# Minibinder design against a bacterial DUF177 domain-containing protein

The target was a bacterial DUF177 domain-containing protein, possibly a single domain of it.

Target sequence: MSRDFSLVFLPTQLAEGSNRFEIEADIDELDLAEYTFSVPLRCEIVLERTGDRIDVHLDLETSLKLSCSRCGESMRQDICASADVTFLPEVKNKEDADEQDATDLEFYSEVLDLRDIVRDMFLLALPIAPLCSEDCRGLCPSCGANLNRENCKCNIQGNPSTFEKLRRLVDE

Starting binder sequence: SRKEEILRLIEKMERELIKEYKKEKKKIRKLFIKARREGKSAKDLRRYLRKVYENYMKVYSELEKLYQEIKRLQ

The two are predicted to dock like this:
């Protein structure tokens, strides 16, 4: 009931000019429960109304618990994303919208529903190479030591199985 | 040296992988926009994006593992 309107706006609730909202998104409503959020998914939303045209600026901020791609340690990964979307009334402007593919353009009738947009923005912001530090030294391949926390005394030659195959390719 | 040349090649592959992922995201973003304009569900697109993300992340992780292993060779 009241939760269903956190990212859903009634056009009658928007004044002419600037309208600003800060909302903590419901992770379950967005089908994002598979991710481990260290802080709530915060949405800053600016809706600029000019007659029936509504220009929306969205900013997302959160932190996820991810694994470092080098050392495998659990880490906090900050996620930030921004998008601009223009909403026009569905009845009047459908034909004009098809002529302008360069800008994100949406249509509304009874509500402006930002839930799918916010979900998509989050998914598209996920990094493939999360690192706990740019200088992360990773793990020792021989003993598994985290080289960021200790110096291992393992021989320069690590585990020979994978390395042996690769060495043959390098030495050609 | 050959070791340094191979390390630079892996770094190049990592950069190209990130570049390819950005291209794929751009294509998927356009499909999200189209689905919303047409009032269609984007559930399958989100599943696909999640799969793409996981696959790219896995490949990147394997390249980093290889980089570190080669870096420690004599």

All structures here were computed models of the binder with its target, and all binding outcomes were predictions drawn from them, not measurements.

## 1. R50H

With R50H installed, the binder was predicted to be inferior to the starting design, which served as the first baseline. R50, in the binder's second helix, had formed a salt bridge with E34 in a target loop. The candidate could not be placed reliably on the target, so its contacts were unknown. Histidine is shorter than arginine and mostly uncharged at neutral pH, and it probably could not maintain that pairing. R50 stayed.

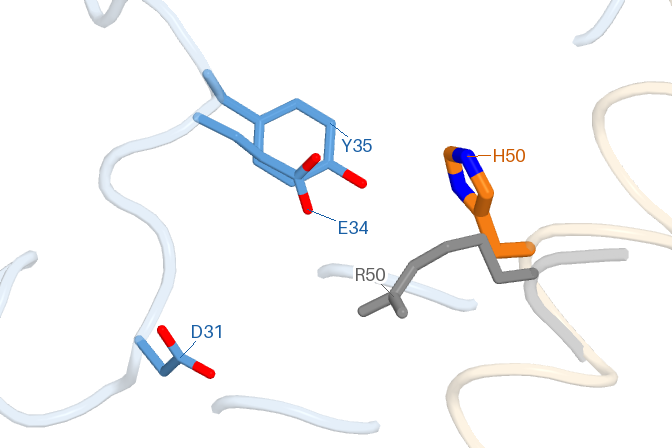
R50H is shown near target residues D31, E34 and Y35, with the old side chain in gray, the new one in orange and the target's residues in blue. Dashes in these pictures mark polar contacts in a single prediction; only those that persist from model to model count as bonds in the text.

## 2. I18T

The binder's first helix was changed by I18T, and predicted binding was impaired. I18 had rested against I128, a hydrophobic loop residue of the target that binder residues Y21, Y53, Y56 and M57 also touched. Modeling gave no dependable arrangement for the new complex. Threonine keeps isoleucine's branched shape but is smaller and carries a hydroxyl, which likely suited this nonpolar cluster poorly. The substitution was dropped.

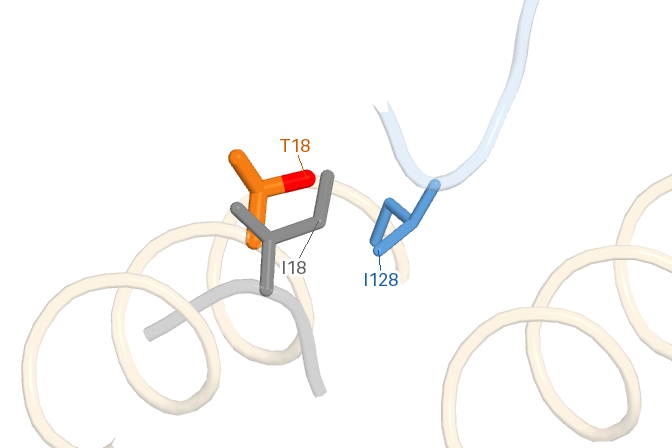
I18T is shown with target residue I128.

## 3. R29I

R29I was predicted to bind much more weakly than the baseline. In the first helix, R29 had lain against the target's helical L124, and with isoleucine the binder's position became uncertain. A hydrophobic residue might seem a natural partner for leucine, so the old contact did not explain a loss this large. Arginine's reach or charge may have mattered, and it was retained.

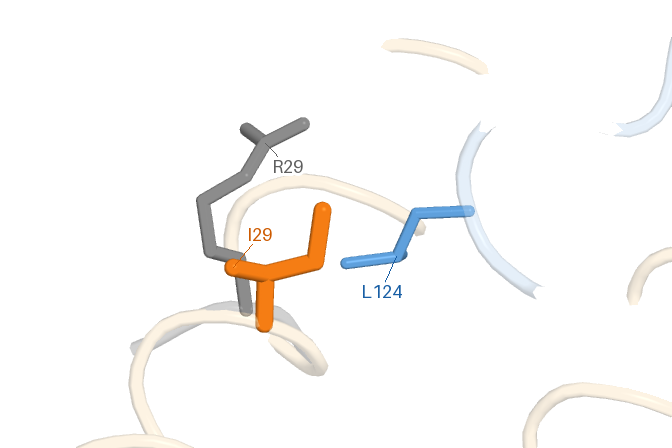
R29I is shown with target residue L124, the candidate laid onto the earlier design's pose.

## 4. E69I

With E69I installed, the model predicted a far superior binder. Near the end of the second helix, E69 had touched the target's P141. I69 kept that contact and also reached I156, another target loop residue. Proline and isoleucine offer nonpolar surfaces, which plausibly suited a hydrocarbon side chain better than a carboxylate.

Contacts appeared elsewhere too: binder Q68 met target P141, binder Q74 hydrogen-bonded to target N155, and binder R2 formed a salt bridge with target E164. The benefit may therefore have included better seating of the helix end. This candidate became the baseline.

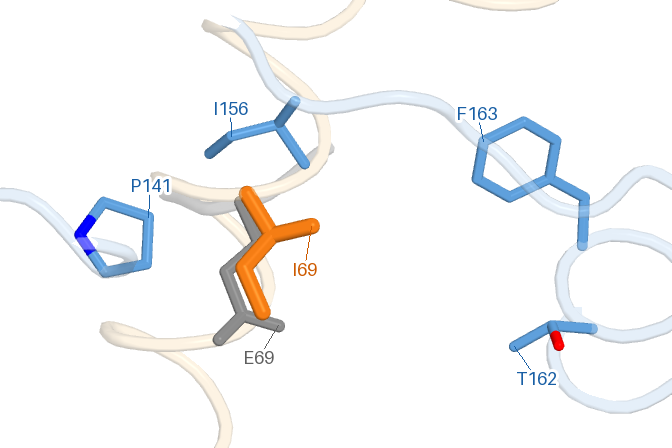
E69I is shown among target residues P141, I156, T162 and F163.

## 5. R46K

The next change was R46K, and what followed was a severe impairment of predicted binding. From the second helix, R46 had formed a salt bridge with the target's D120 and lain against L123 and R119, despite sharing the latter's charge. The lysine candidate yielded no trustworthy binding geometry. Since lysine is also positive, charge alone was apparently insufficient. Arginine's longer reach and flat guanidinium group, which can donate hydrogen bonds in several directions, may have been needed. R46 was kept.

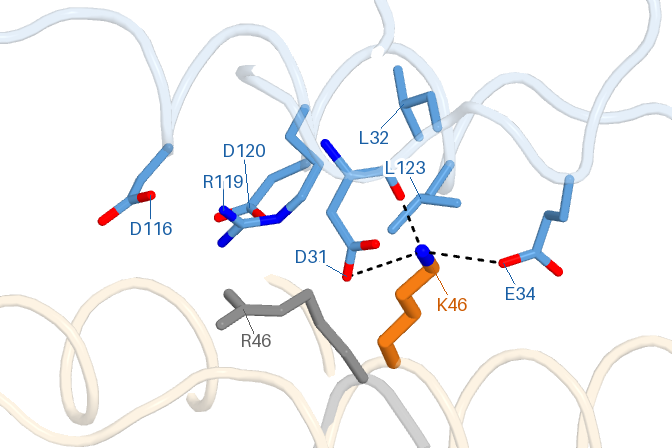
R46K is shown with target residues D31, L32, E34, D116, R119, D120 and L123.

## 6. M57W

M57W versus the baseline came out far weaker in the prediction. M57 was one of the second-helix residues around the target's I128, and the model could not settle on a placement once it was replaced. Methionine is slender and flexible, whereas tryptophan's rigid double ring may have been too large for this crowded site. The baseline was unchanged.

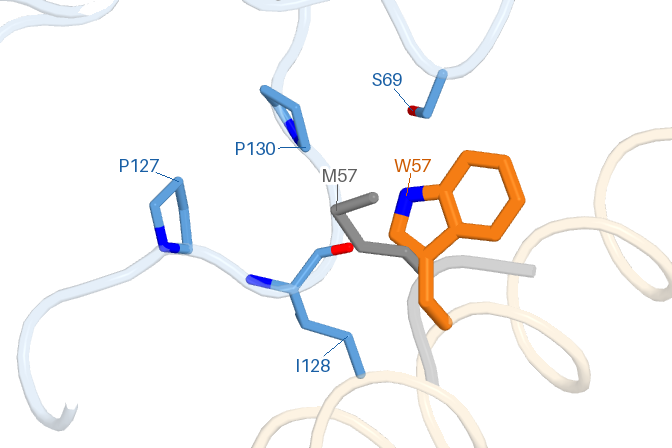
M57W is shown with target residues S69, P127, I128 and P130.

## 7. R36L

With R36L installed, the binder was expected to be greatly inferior. R36, in the first helix, had linked a target strand and helix through salt bridges to E106 and D120, while also touching I117. No reliable complex emerged for the candidate. Leucine could offer nonpolar surface to I117 but nothing to the carboxylates, so the lost charge pairing was the likely cause. R36 remained.

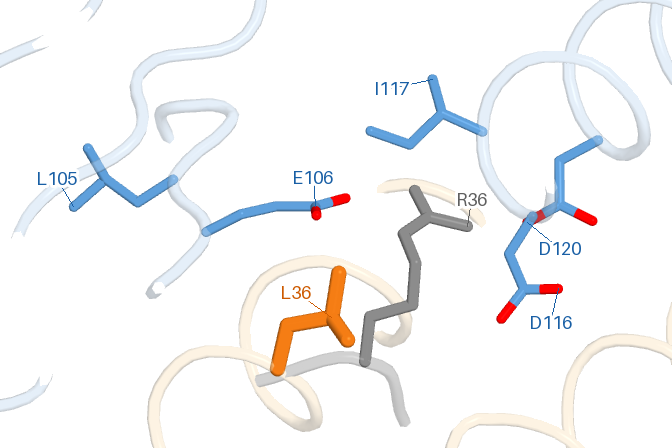
R36L is shown with target residues L105, E106, D116, I117 and D120.

## 8. Q68E

The second helix was changed by Q68E, and computed binding fell sharply. Q68 had hydrogen-bonded to the backbone of the target's R137 and rested on P141. With glutamate, the binder's location was poorly defined. The two side chains are nearly identical in shape, but glutamate is negative and lacks the amide's hydrogen-bond donor. If Q68 had been donating to a backbone carbonyl, the substitution would have turned an attraction into a repulsion. It was not carried forward.

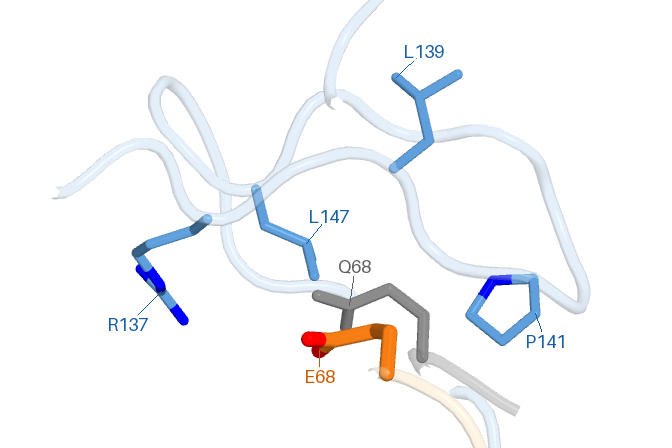
Q68E is shown with target residues R137, L139, P141 and L147.

## 9. L66V

Against the baseline, L66V was predicted to be weaker. Both leucine and valine at this second-helix position touched L166 in a target helix. Nearby, however, binder Q68 lost its contacts with target R137 and P141, and binder Q74 lost its hydrogen bond to target N155. A new contact between binder R72 and target L147 apparently did not compensate. Valine is shorter and less favorable in helices, and it may have shifted this end of the binder. Leucine was retained.

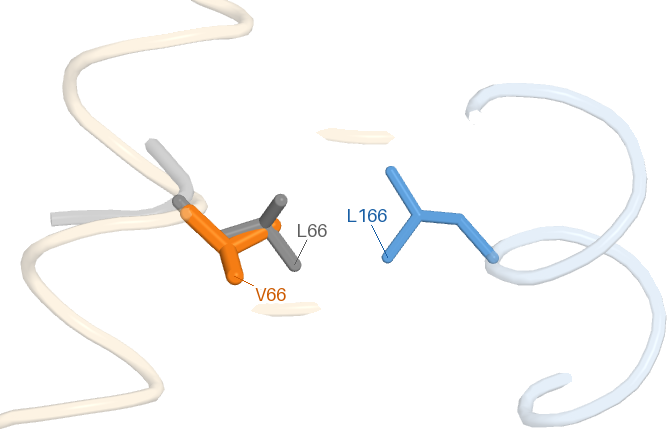
L66V is shown with target residue L166.

## 10. E64R

With E64R installed, the predicted result was an inferior binder. E64, in the second helix, had formed a salt bridge with R70 in a target loop. R64 still touched that residue, but now set one positive charge beside another, the likeliest reason for the decline. Binder Y53 also lost its packing against target L126 and P127, and the salt bridge from binder R2 to target E164 disappeared. E64 stayed.

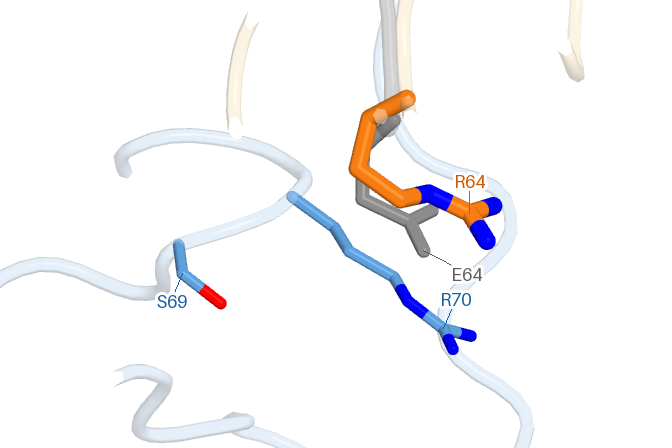
E64R is shown with target residues S69 and R70.

## 11. I70Y

The binder was changed by I70Y, which greatly impaired predicted binding. In the baseline, I70 near the end of the second helix lay against the target's helical F163, and tyrosine did the same. Elsewhere, binder I10 gained a contact with target L166, and binder Y21 gained a hydrogen bond to the backbone of target L126. Binder I18, Y60 and R2 lost their respective contacts with target I128, S69 and E164.

These scattered changes suggested that the larger ring had nudged the whole binder, though they did not clearly account for the size of the loss. The substitution was discarded.

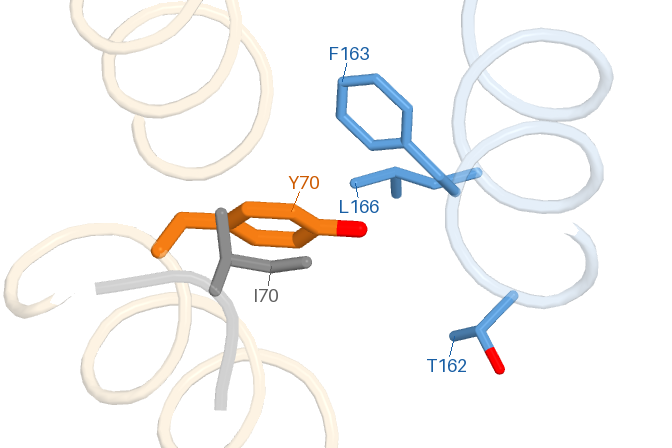
I70Y is shown with target residues T162, F163 and L166.

## 12. Y56S

Y56S versus the baseline was stronger in the prediction. Y56, in the second helix, had touched the target's I128, and the much smaller serine still did. Binder L17 now reached I128 as well, while the salt bridge between binder R2 and target E164 was lost. Removing the ring may have relieved crowding and let the first helix close around I128, so the gain need not have come from serine's polarity. The new baseline carried E69I/Y56S.

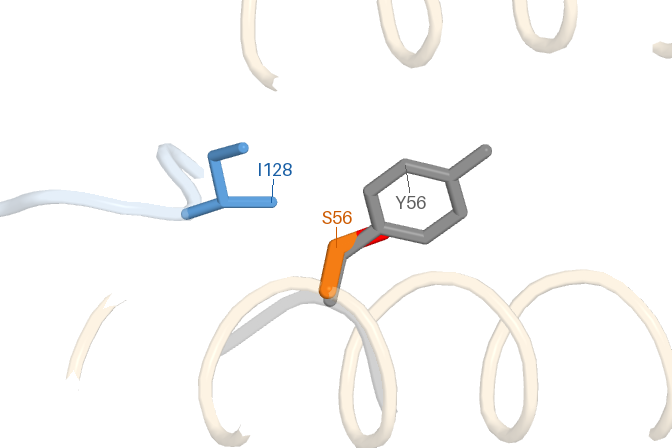
Y56S is shown with target residue I128.

## 13. V59A

With V59A installed, the binder was predicted to be roughly equivalent. Neither valine nor alanine at this second-helix position made a lasting contact with the target, which fitted the neutral result. Binder L17 lost its contact with target I128 without evident cost, suggesting that this contact alone had not explained the benefit of Y56S. The baseline kept V59.

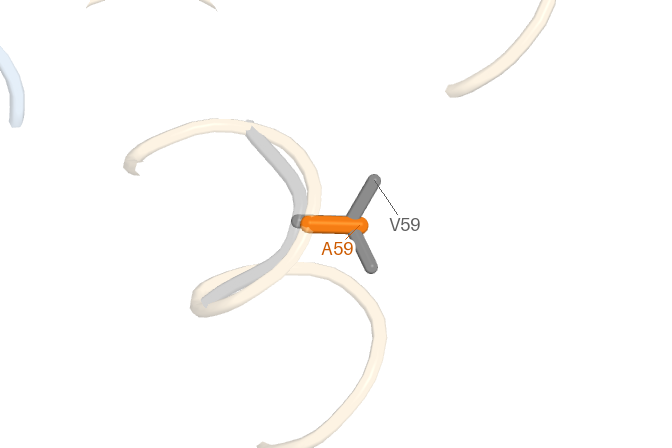
V59A is shown with no target residue close enough to be drawn.

## 14. F32L

The first helix was changed by F32L, and predicted binding was enhanced. F32 had lain against D120 and L124 on a target helix, whereas leucine touched only D120. Meanwhile, binder R46 gained a contact with target D116, and binder R50 with target L123. The smaller side chain may have let these arginines settle closer to the same helix, outweighing the lost contact. The baseline became E69I/Y56S/F32L.

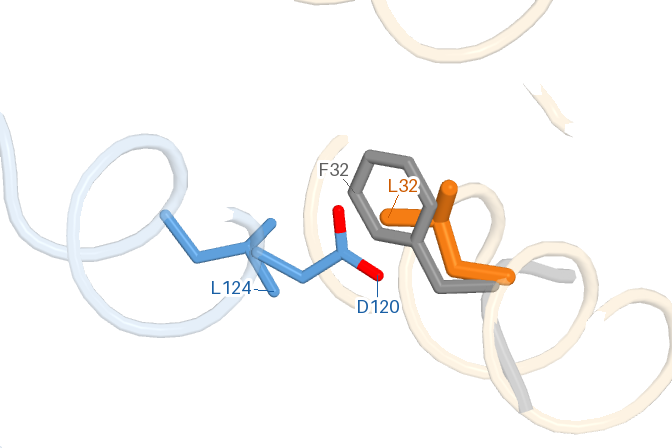
F32L is shown with target residues D120 and L124.

## 15. E64L

Compared with the baseline, E64L was computed to be weaker. Leucine touched the target's S69 and R70 but could not reproduce glutamate's salt bridge with R70. Binder I18 also lost its contact with target I128, and binder Y60 with target S69. Both a positive and a neutral replacement had now fared worse at position 64, which pointed to the value of the salt bridge itself, beyond simply avoiding repulsion. Glutamate was kept.

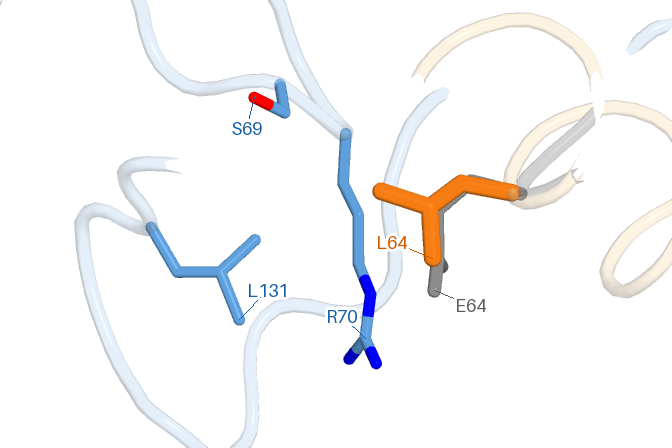
E64L is shown with target residues S69, R70 and L131.

## 16. L73A

With L73A installed, the model indicated an essentially equivalent binder. L73, in the tail after the second helix, had rested on the target's I156 and F163, while alanine only grazed I156. Binder R72 gained a contact with target L147, and binder I6 lost one with target V170. The tail's packing may have contributed little, or the rearrangement may have offset its loss. L73 remained in the baseline.

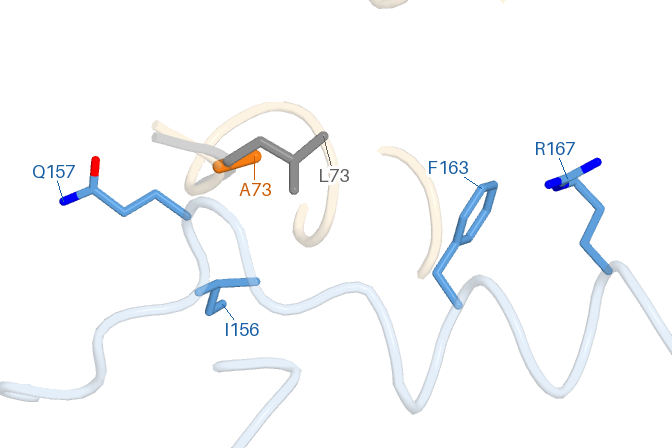
L73A is shown with target residues I156, Q157, F163 and R167.

## 17. L66F

The binder was changed by L66F, with no net effect on predicted binding. Phenylalanine preserved leucine's contact with the target's L166, and binder Y21 gained a hydrogen bond to the backbone of target L126. Taken with L66V, this suggested that the position needed at least leucine's reach and could accommodate more bulk without benefiting from it. The substitution was not adopted.

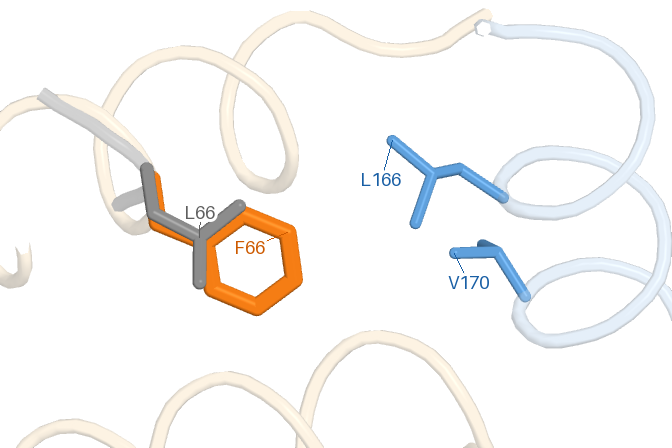
L66F is shown with target residues L166 and V170.

## The resulting design

The best design carried F32L/Y56S/E69I. It was predicted to bind far better than the starting binder, and its interface was modeled with confidence.

Final binder sequence: SRKEEILRLIEKMERELIKEYKKEKKKIRKLLIKARREGKSAKDLRRYLRKVYENSMKVYSELEKLYQIIKRLQ

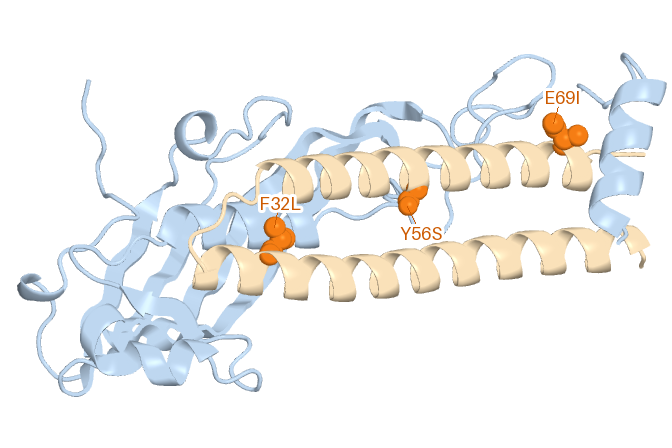
The whole final complex is shown with the target in pale blue, the binder in pale orange and the side chains that differ from the start as orange spheres.

## What the predictions favored for this target

Along the target's acidic surface, the predictions favored arginines on the binder. In the final model, R36 paired with target E106 and D120, R46 with D116 and D120, R50 with D31 and E34, and R29 with D104. The replacement tried at each was predicted to weaken binding, even lysine at position 46. Beside these, leucine was preferred to phenylalanine at binder position 32. Opposite the target's R70, binder position 64 favored glutamate over a positive or hydrophobic residue.

Around the target's I128, the models favored a largely nonpolar enclosure without excess bulk: isoleucine at binder position 18, flexible methionine at 57 and a small residue at 56. Binder Y21 and Y53 also lined this site but were never varied.

Near the target's P141, the predictions favored isoleucine at binder position 69, the largest gain seen, and glutamine at 68 for its backbone hydrogen bond to target R137. Toward target F163 and L166, they preferred isoleucine to tyrosine at binder position 70, and leucine or phenylalanine to valine at 66. Binder positions 59 and 73 tolerated alanine.

Overall, the predictions argued against breaking the salt bridges with the target's acidic surface or R70, placing acids at binder positions 68 or 69, making position 18 polar, and forcing large aromatic rings into positions 32, 56, 57 or 70.